Biochemist: What surface does this minibinder cover on its target, a clostridial MmcQ/YjbR family DNA-binding protein?

Target: MNRQNVIEYIKGEFGVSEEHLWMSYPDYIVFRNGRNKKWFAVVMDVEKQKLGLNGTDRVDVINLKCDPMFIGSLRLNNGYLPAYHMSKDKWISVLLDGTVPENEIKDLIHFSYELIDKKR

Starting binder: PPLSEEEARRILRELEELQEELRRFERGDRSASGRSAGDMSPRERERFLRRFRLAAGAARAVRRLLDEFERARGRRRRRRR

Folding the sequences together gives this model.
Amino acid sequence: MNRQNVIEYIKGEFGVSEEHLWMSYPDYIVFRNGRNKKWFAVVMDVEKQKLGLNGTDRVDVINLKCDPMFIGSLRLNNGYLPAYHMSKDKWISVLLDGTVPENEIKDLIHFSYELIDKKR
Amino acid sequence: PPLSEEEARRILRELEELQEELRRFERGDRSASGRSAGDMSPRERERFLRRFRLAAGAARAVRRLLDEFERARGRRRRRRR
Repeated sequence: MNRQNVIEYIKGEFGVSEEHLWMSYPDYIVFRNGRNKKWFAVVMDVEKQKLGLNGTDRVDVINLKCDPMFIGSLRLNNGYLPAYHMSKDKWISVLLDGTVPENEIKDLIHFSYELIDKKR
Repeated sequence: PPLSEEEARRILRELEELQEELRRFERGDRSASGRSAGDMSPRERERFLRRFRLAAGAARAVRRLLDEFERARGRRRRRRR
């Protein structure tokens, strides 16, 4: 599942629009729950070295809110990283380069949305 | 950084407790809210199944890590005769 697929999926599945909140990073996208306005997904392109990865090229990632009990276990798997730019205790980064199966990414997007929806 | 053995054991216990809670809920046992799986909308059921899949996969990953800790401990210890 790549960046464009993720953006289209989130828009169609949750009926939300992307928001661009950083002038210095015009390609960074935030998705909010439409009812409570809390963030549940942040899509970015990031230099691999900033993620602790080998290489100088950039990779697309999605940050998703995640229960602390899952963050440690998911990071044992390829394609999961400590959250970039956000709290590592509440968020996880997922690579959008095909490493993580599409259905896993979809499940995690829904999980993130549900987590922030419960806090209403 | 990888999980410590202590963290992995704690996380596994939490995941196993969640899985058991979800199995009881699916069997029709009522939660603290008085709801059971029979009362779920299709949307709620999808939500439940996603959470169960996530917990099951995570538990398998953590069990593999704990097995590696046990194997490493066994390789270091040698029985003397």

Structural biologist: It covers a mostly helical patch, where the target's F70, L76, L108 and F111 offer hydrophobic surface and D67, D107 and E114 supply negative charge. The binder's second helix makes most of the contacts, with L54 against F70, L108 and F111, and arginines 47, 50, 51 and 53 pairing with the acids. All structures and binding changes here come from computer predictions, not from experiments.

Biochemist: What does G57->L do, in the binder's second helix?

Structural biologist: It is predicted to strengthen binding, and it becomes the working design. Glycine makes no lasting contact, whereas leucine reaches the target's L74, N77 and E104. It probably buries surface that was left uncovered, and leucine also favors a helix more than glycine does.

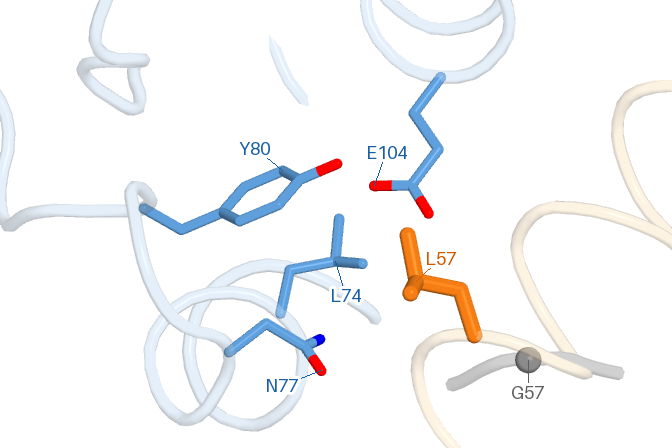
G57->L beside target residues L74, N77, Y80 and E104, with the old side chain gray, the new one orange and the target's residues blue. Only one of the repeated predictions is pictured each time, with dashes for its possible hydrogen bonds; only those that persist from model to model count as bonds in the text.

Biochemist: How about R47->Y, R51->Q and L57->Y together?

Structural biologist: That design scores level with the working design, so we keep none of them. Y47 still lies against the target's E114 but cannot form a salt bridge, and Q51 gives up D67 and F70, only grazing F111. Y57 leaves L74 but hydrogen-bonds to D107 and, through a backbone contact, to N77. The binder's R50 and R53 gain packing, while R64 loses its hydrogen bond to N77. Gains and losses may cancel.

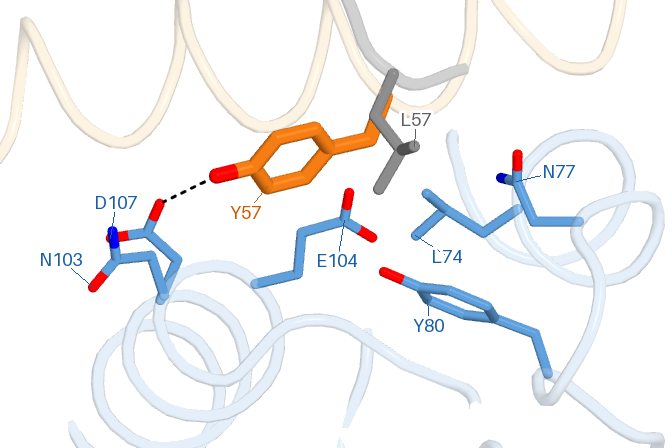
L57->Y with target residues including L74, N77, E104 and D107.

Biochemist: And P2->I with D39->E, both in binder loops?

Structural biologist: Predicted binding is essentially unchanged, and the working design stands. I2 picks up a contact with the target's L76 that proline lacks, but touching from a probably mobile chain end may be worth little. Position 39 stays off the target with either acid.

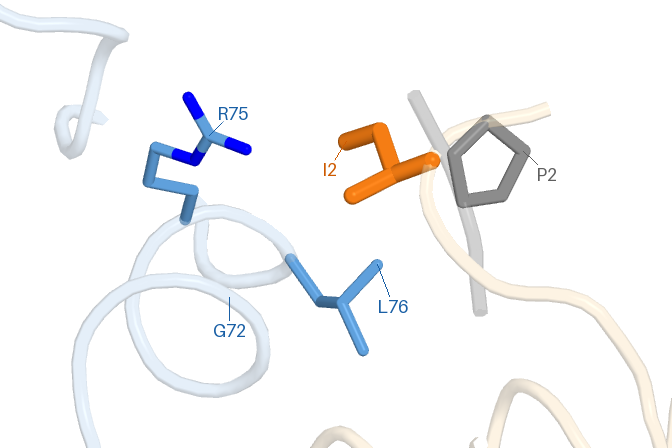
P2->I near target residues G72, R75 and L76.

Biochemist: What about R80->W in the binder's tail?

Structural biologist: It scores about the same and is left out. Neither side chain settles on the target, so the large aromatic ring has no apparent partner.

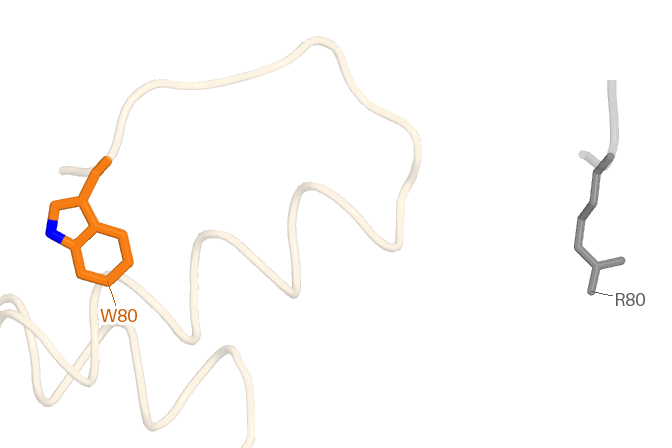
R80->W, with the old binder laid onto the new pose and no target residue near enough to draw.

Biochemist: Back on the second helix, what happens with A61->I?

Structural biologist: This scores below the working design, so alanine stays. A61 rests against the target's L76, and isoleucine adds S73, L74 and N77. The binder's L15 also gains M69, but L57 loses N77. My inference is that the bulkier, branched side chain nudges the helix out of its preferred fit. More contacts need not make a better interface.

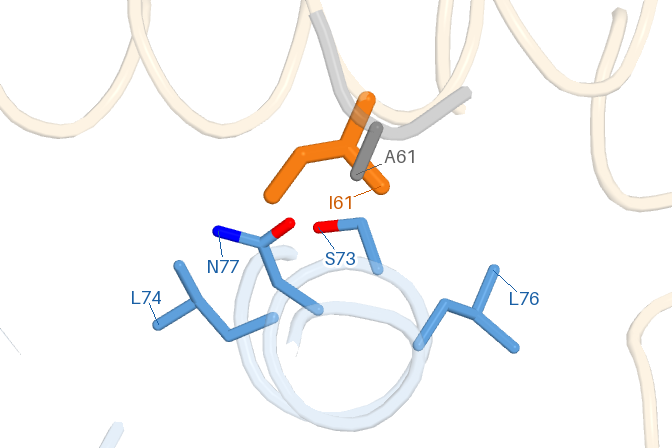
A61->I against target residues S73, L74, L76 and N77.

Biochemist: How do E21->R and E26->F fare in the first helix?

Structural biologist: The pair is predicted to strengthen binding, and both join the working design. Neither position holds a contact with the target before or after, so the contacts don't explain it. Removing two acids could suit an acidic target surface or alter the binder's fold, but that is conjecture, and their effects can't be separated.

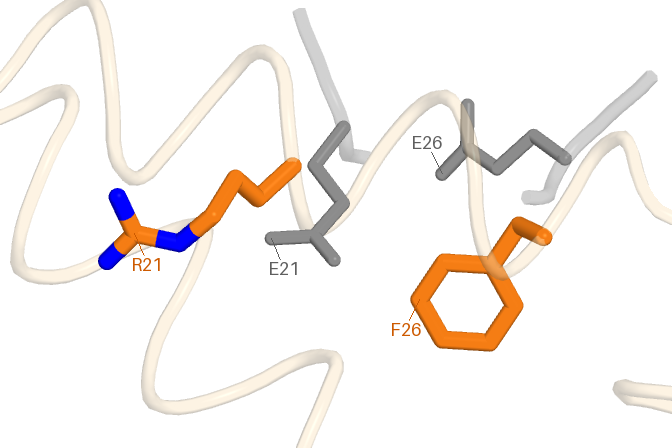
E21->R and E26->F, with no target residue close enough to show.

Biochemist: Suppose we combine L3->I, L15->E and L54->V.

Structural biologist: Predicted binding weakens, and we discard all three. E15 loses the leucine's contact with the target's F70, and I3 loses a faint touch on G72 and L76. V54 keeps L108 and F111 and adds F70. Farther along the helix, the binder's V62 and L65 come away from S73 and L76, though new hydrogen bonds form to N77. Putting a charge where leucine covered an aromatic ring is a plausible cost, but the smaller valine could matter too.

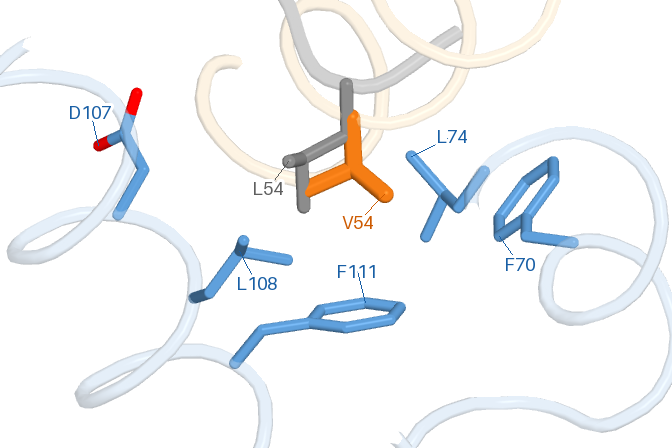
L54->V among target residues F70, L74, D107, L108 and F111.

Biochemist: What comes of L18->N, R50->H and L54->Q?

Structural biologist: They score far below the working design and are dropped. No reliable placement of the binder emerges, so I can only describe what is replaced. L18 brushes the target's M69 and F70, R50 forms salt bridges with D107 and E114, and L54 sits against L108 and F111. Histidine is shorter than arginine and mostly uncharged, while the two amides are poor substitutes on hydrophobic surface. Charge pairing and burial probably suffer together.

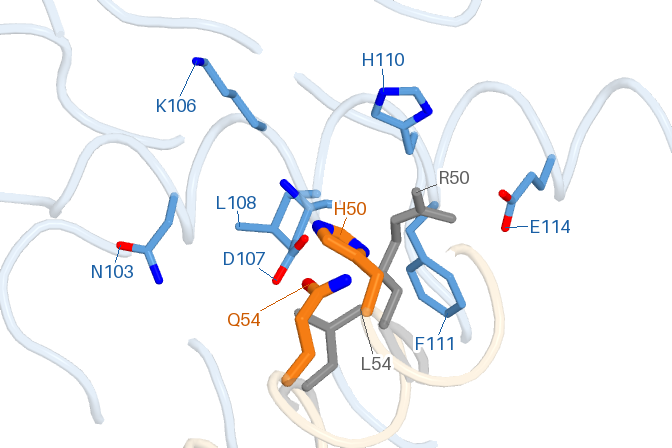
R50->H and L54->Q laid onto the earlier design's pose, near target residues including D107, L108, H110, F111 and E114.

Biochemist: And R51->L with R53->Y?

Structural biologist: These are predicted to weaken binding sharply, so both arginines remain. Again the binder's position is too uncertain to read new contacts. In the working design, R51 pairs with the target's D67 and leans on F70, while R53 pairs with D107, and neither replacement carries a charge. The earlier design with Q51 held level without the D67 bridge, so the trouble may be losing R53, losing both bridges, or the new side chains themselves.

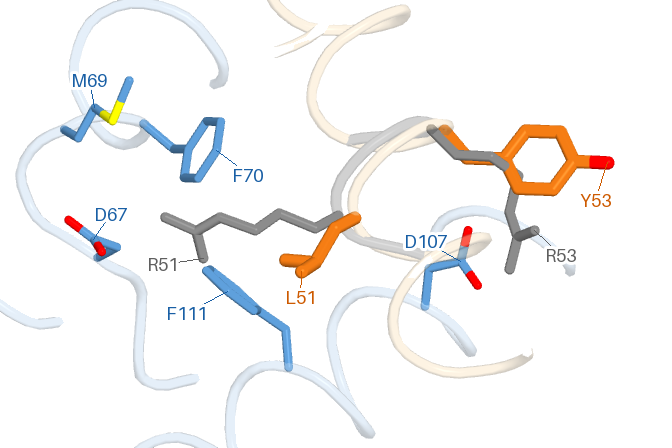
R53->Y and R51->L laid onto the earlier design's pose, with target residues D67, M69, F70, D107 and F111.

Biochemist: What is the result for L3->M and A61->E?

Structural biologist: That design scores below the working design and is set aside. M3, much like leucine, only skims the target around G72 and L76. E61 keeps L76 and reaches N77, but the binder's R64 loses its hydrogen bond to N77. Together with the isoleucine result, this suggests that position 61 has little spare room, although M3 could contribute here.

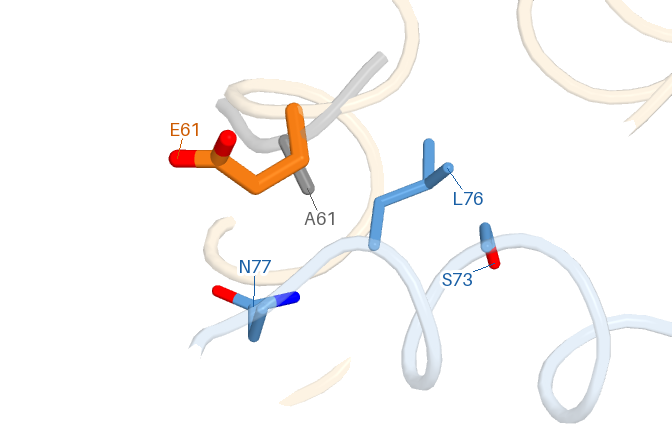
A61->E beside target residues S73, L76 and N77.

Biochemist: How does E14->N with R47->D compare?

Structural biologist: It is predicted to weaken binding, so neither is kept. Position 14 grazes the target's M69 either way. D47 replaces a salt bridge to E114 with a negative charge right next to it, and the binder's R50 loses its own bridge to E114. Repulsion seems the likeliest cause, though the mutation isn't isolated.

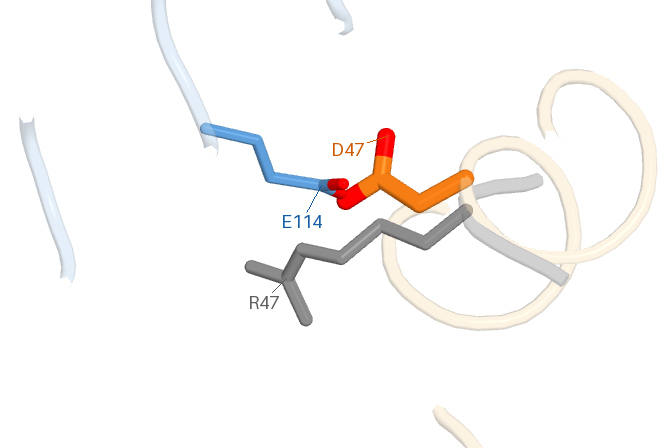
R47->D next to the target's E114.

Biochemist: What about P1->S, L3->Q and L54->I?

Structural biologist: This combination scores above the working design and replaces it. S1 gains a hydrogen bond to the backbone of the target's G72, while Q3 gives up leucine's faint contacts. Position 54 shifts from L108 and F111 to F70, L74 and F111. Isoleucine keeps leucine's size and hydrophobicity but branches closer to the backbone, which may fit this patch better. The new hydrogen bond could just as well be helping.

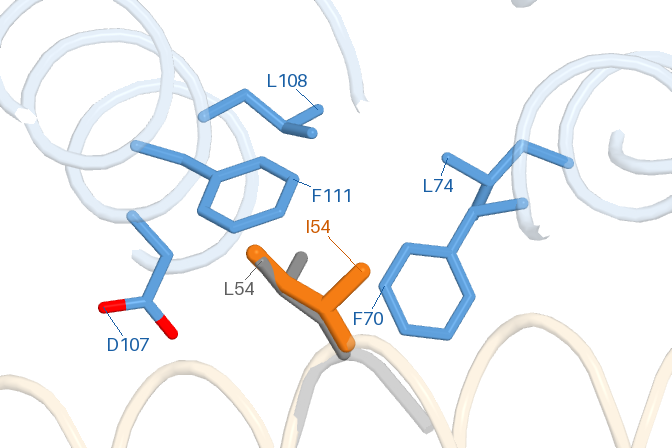
L54->I among target residues F70, L74, D107, L108 and F111.

Biochemist: And A37->F, R73->A and R79->S on the binder?

Structural biologist: Together they are predicted to strengthen binding, and all three are carried forward. Position 37 lies in a loop, 73 late in the second helix and 79 in the tail. None engages the target in either form, so the contacts offer no explanation.

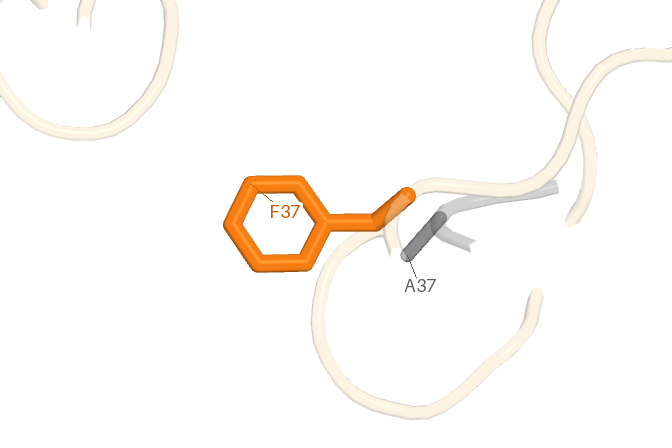
A37->F, with no target residue within drawing range.

Biochemist: What do A55->M and L57->Q do?

Structural biologist: They score below the working design, which keeps A55 and L57. Methionine meets the target's F70, as alanine does. Q57 retains L74 and E104, loses N77, and hydrogen-bonds to Y80 and E104. Elsewhere the binder's I54 gains L108, but S1 loses its bond to G72 and L18 leaves F70. The new hydrogen bonds may not repay the cost of stripping water from polar groups, or methionine may crowd F70.

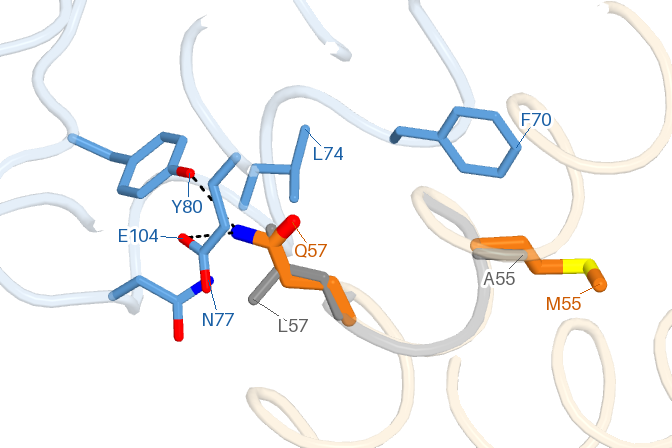
L57->Q and A55->M with target residues F70, L74, N77, Y80 and E104.

Biochemist: How about S36->R, G38->S and R47->A?

Structural biologist: There is no real change in predicted binding, and they aren't adopted. Loop positions 36 and 38 stay clear of the target. In this working design R47 lies against the target's E114 without a salt bridge, and alanine reduces that to a slight touch.

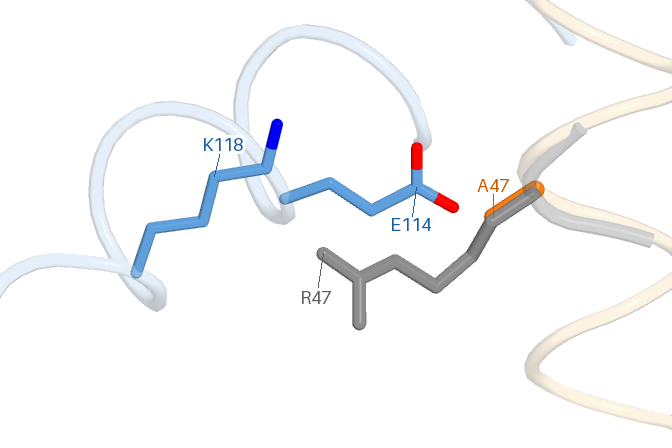
R47->A near target residues E114 and K118.

Biochemist: What does R47->A do alone?

Structural biologist: It also scores on a par with the working design, so R47 stays. The contact with E114 fades in the same way, which suggests the arginine is dispensable here. That fits the earlier designs, where tyrosine was tolerated and aspartate accompanied a decline. Avoiding a like charge seems to matter more than supplying an opposite one.

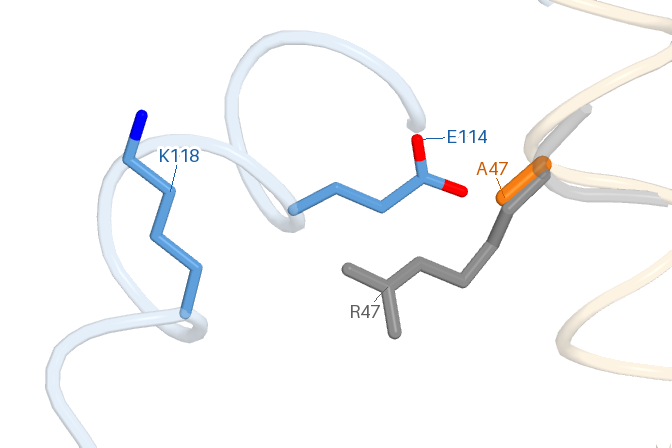
R47->A as a single mutation, with target residues E114 and K118.

Biochemist: And S36->R by itself?

Structural biologist: Predicted binding holds steady, and we keep serine. Neither residue makes a lasting contact with the target, so the extra positive charge apparently finds no partner.

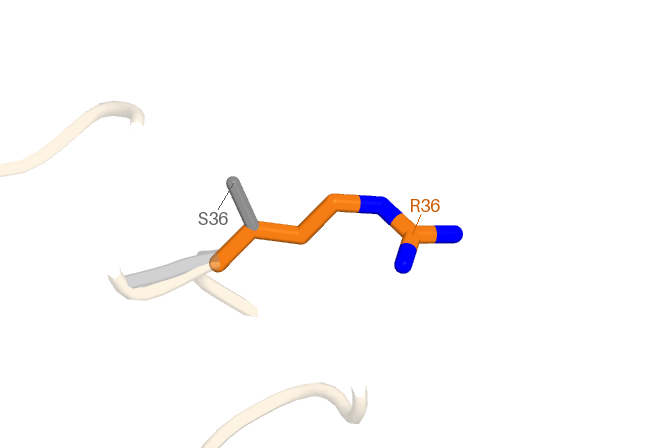
S36->R, with no target residue near enough to appear.

Biochemist: Which design comes out best overall?

Structural biologist: The one carrying P1->S, L3->Q, E21->R, E26->F, A37->F, L54->I, G57->L, R73->A and R79->S. It scores far above the starting binder, and its interface is predicted with confidence.

Final binder: SPQSEEEARRILRELEELQERLRRFFRGDRSASGRSFGDMSPRERERFLRRFRIAALAARAVRRLLDEFERAAGRRRRSRR

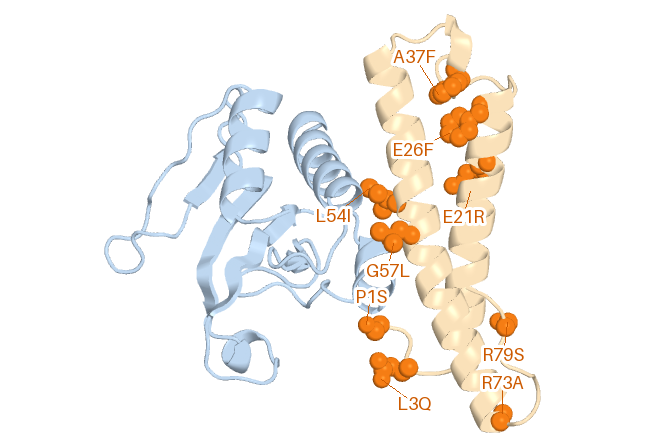
The whole final complex, with the target pale blue, the binder pale orange and side chains that differ from the start as orange spheres.

Biochemist: So what does this target want from a binder?

Structural biologist: The predictions favor a helix with a hydrophobic face bordered by arginines. On the binder, position 54 suits isoleucine or leucine against the target's F70 and F111. Position 57 suits leucine reaching L74, N77 and E104, the one gain traced to a single mutation. Alanine is favored at 61 and, less certainly, at 55. L15 and L18 cover the F70 area from the first helix, while V62 and L65 extend the face over S73 and L76.

Around that face, R50 pairs with the target's D107 and E114, R53 with D107, and R51 with D67, though their individual worth is unresolved. Position 47 can do without arginine. Some gains arise away from the interface and give no clear rule.

The predictions argue against an acid beside E114, extra bulk at 61, polar replacements on the hydrophobic face, and removing the arginines at 51 and 53 together. Most of those warnings rest on combined mutations, so they are firmer as a pattern than for any one residue.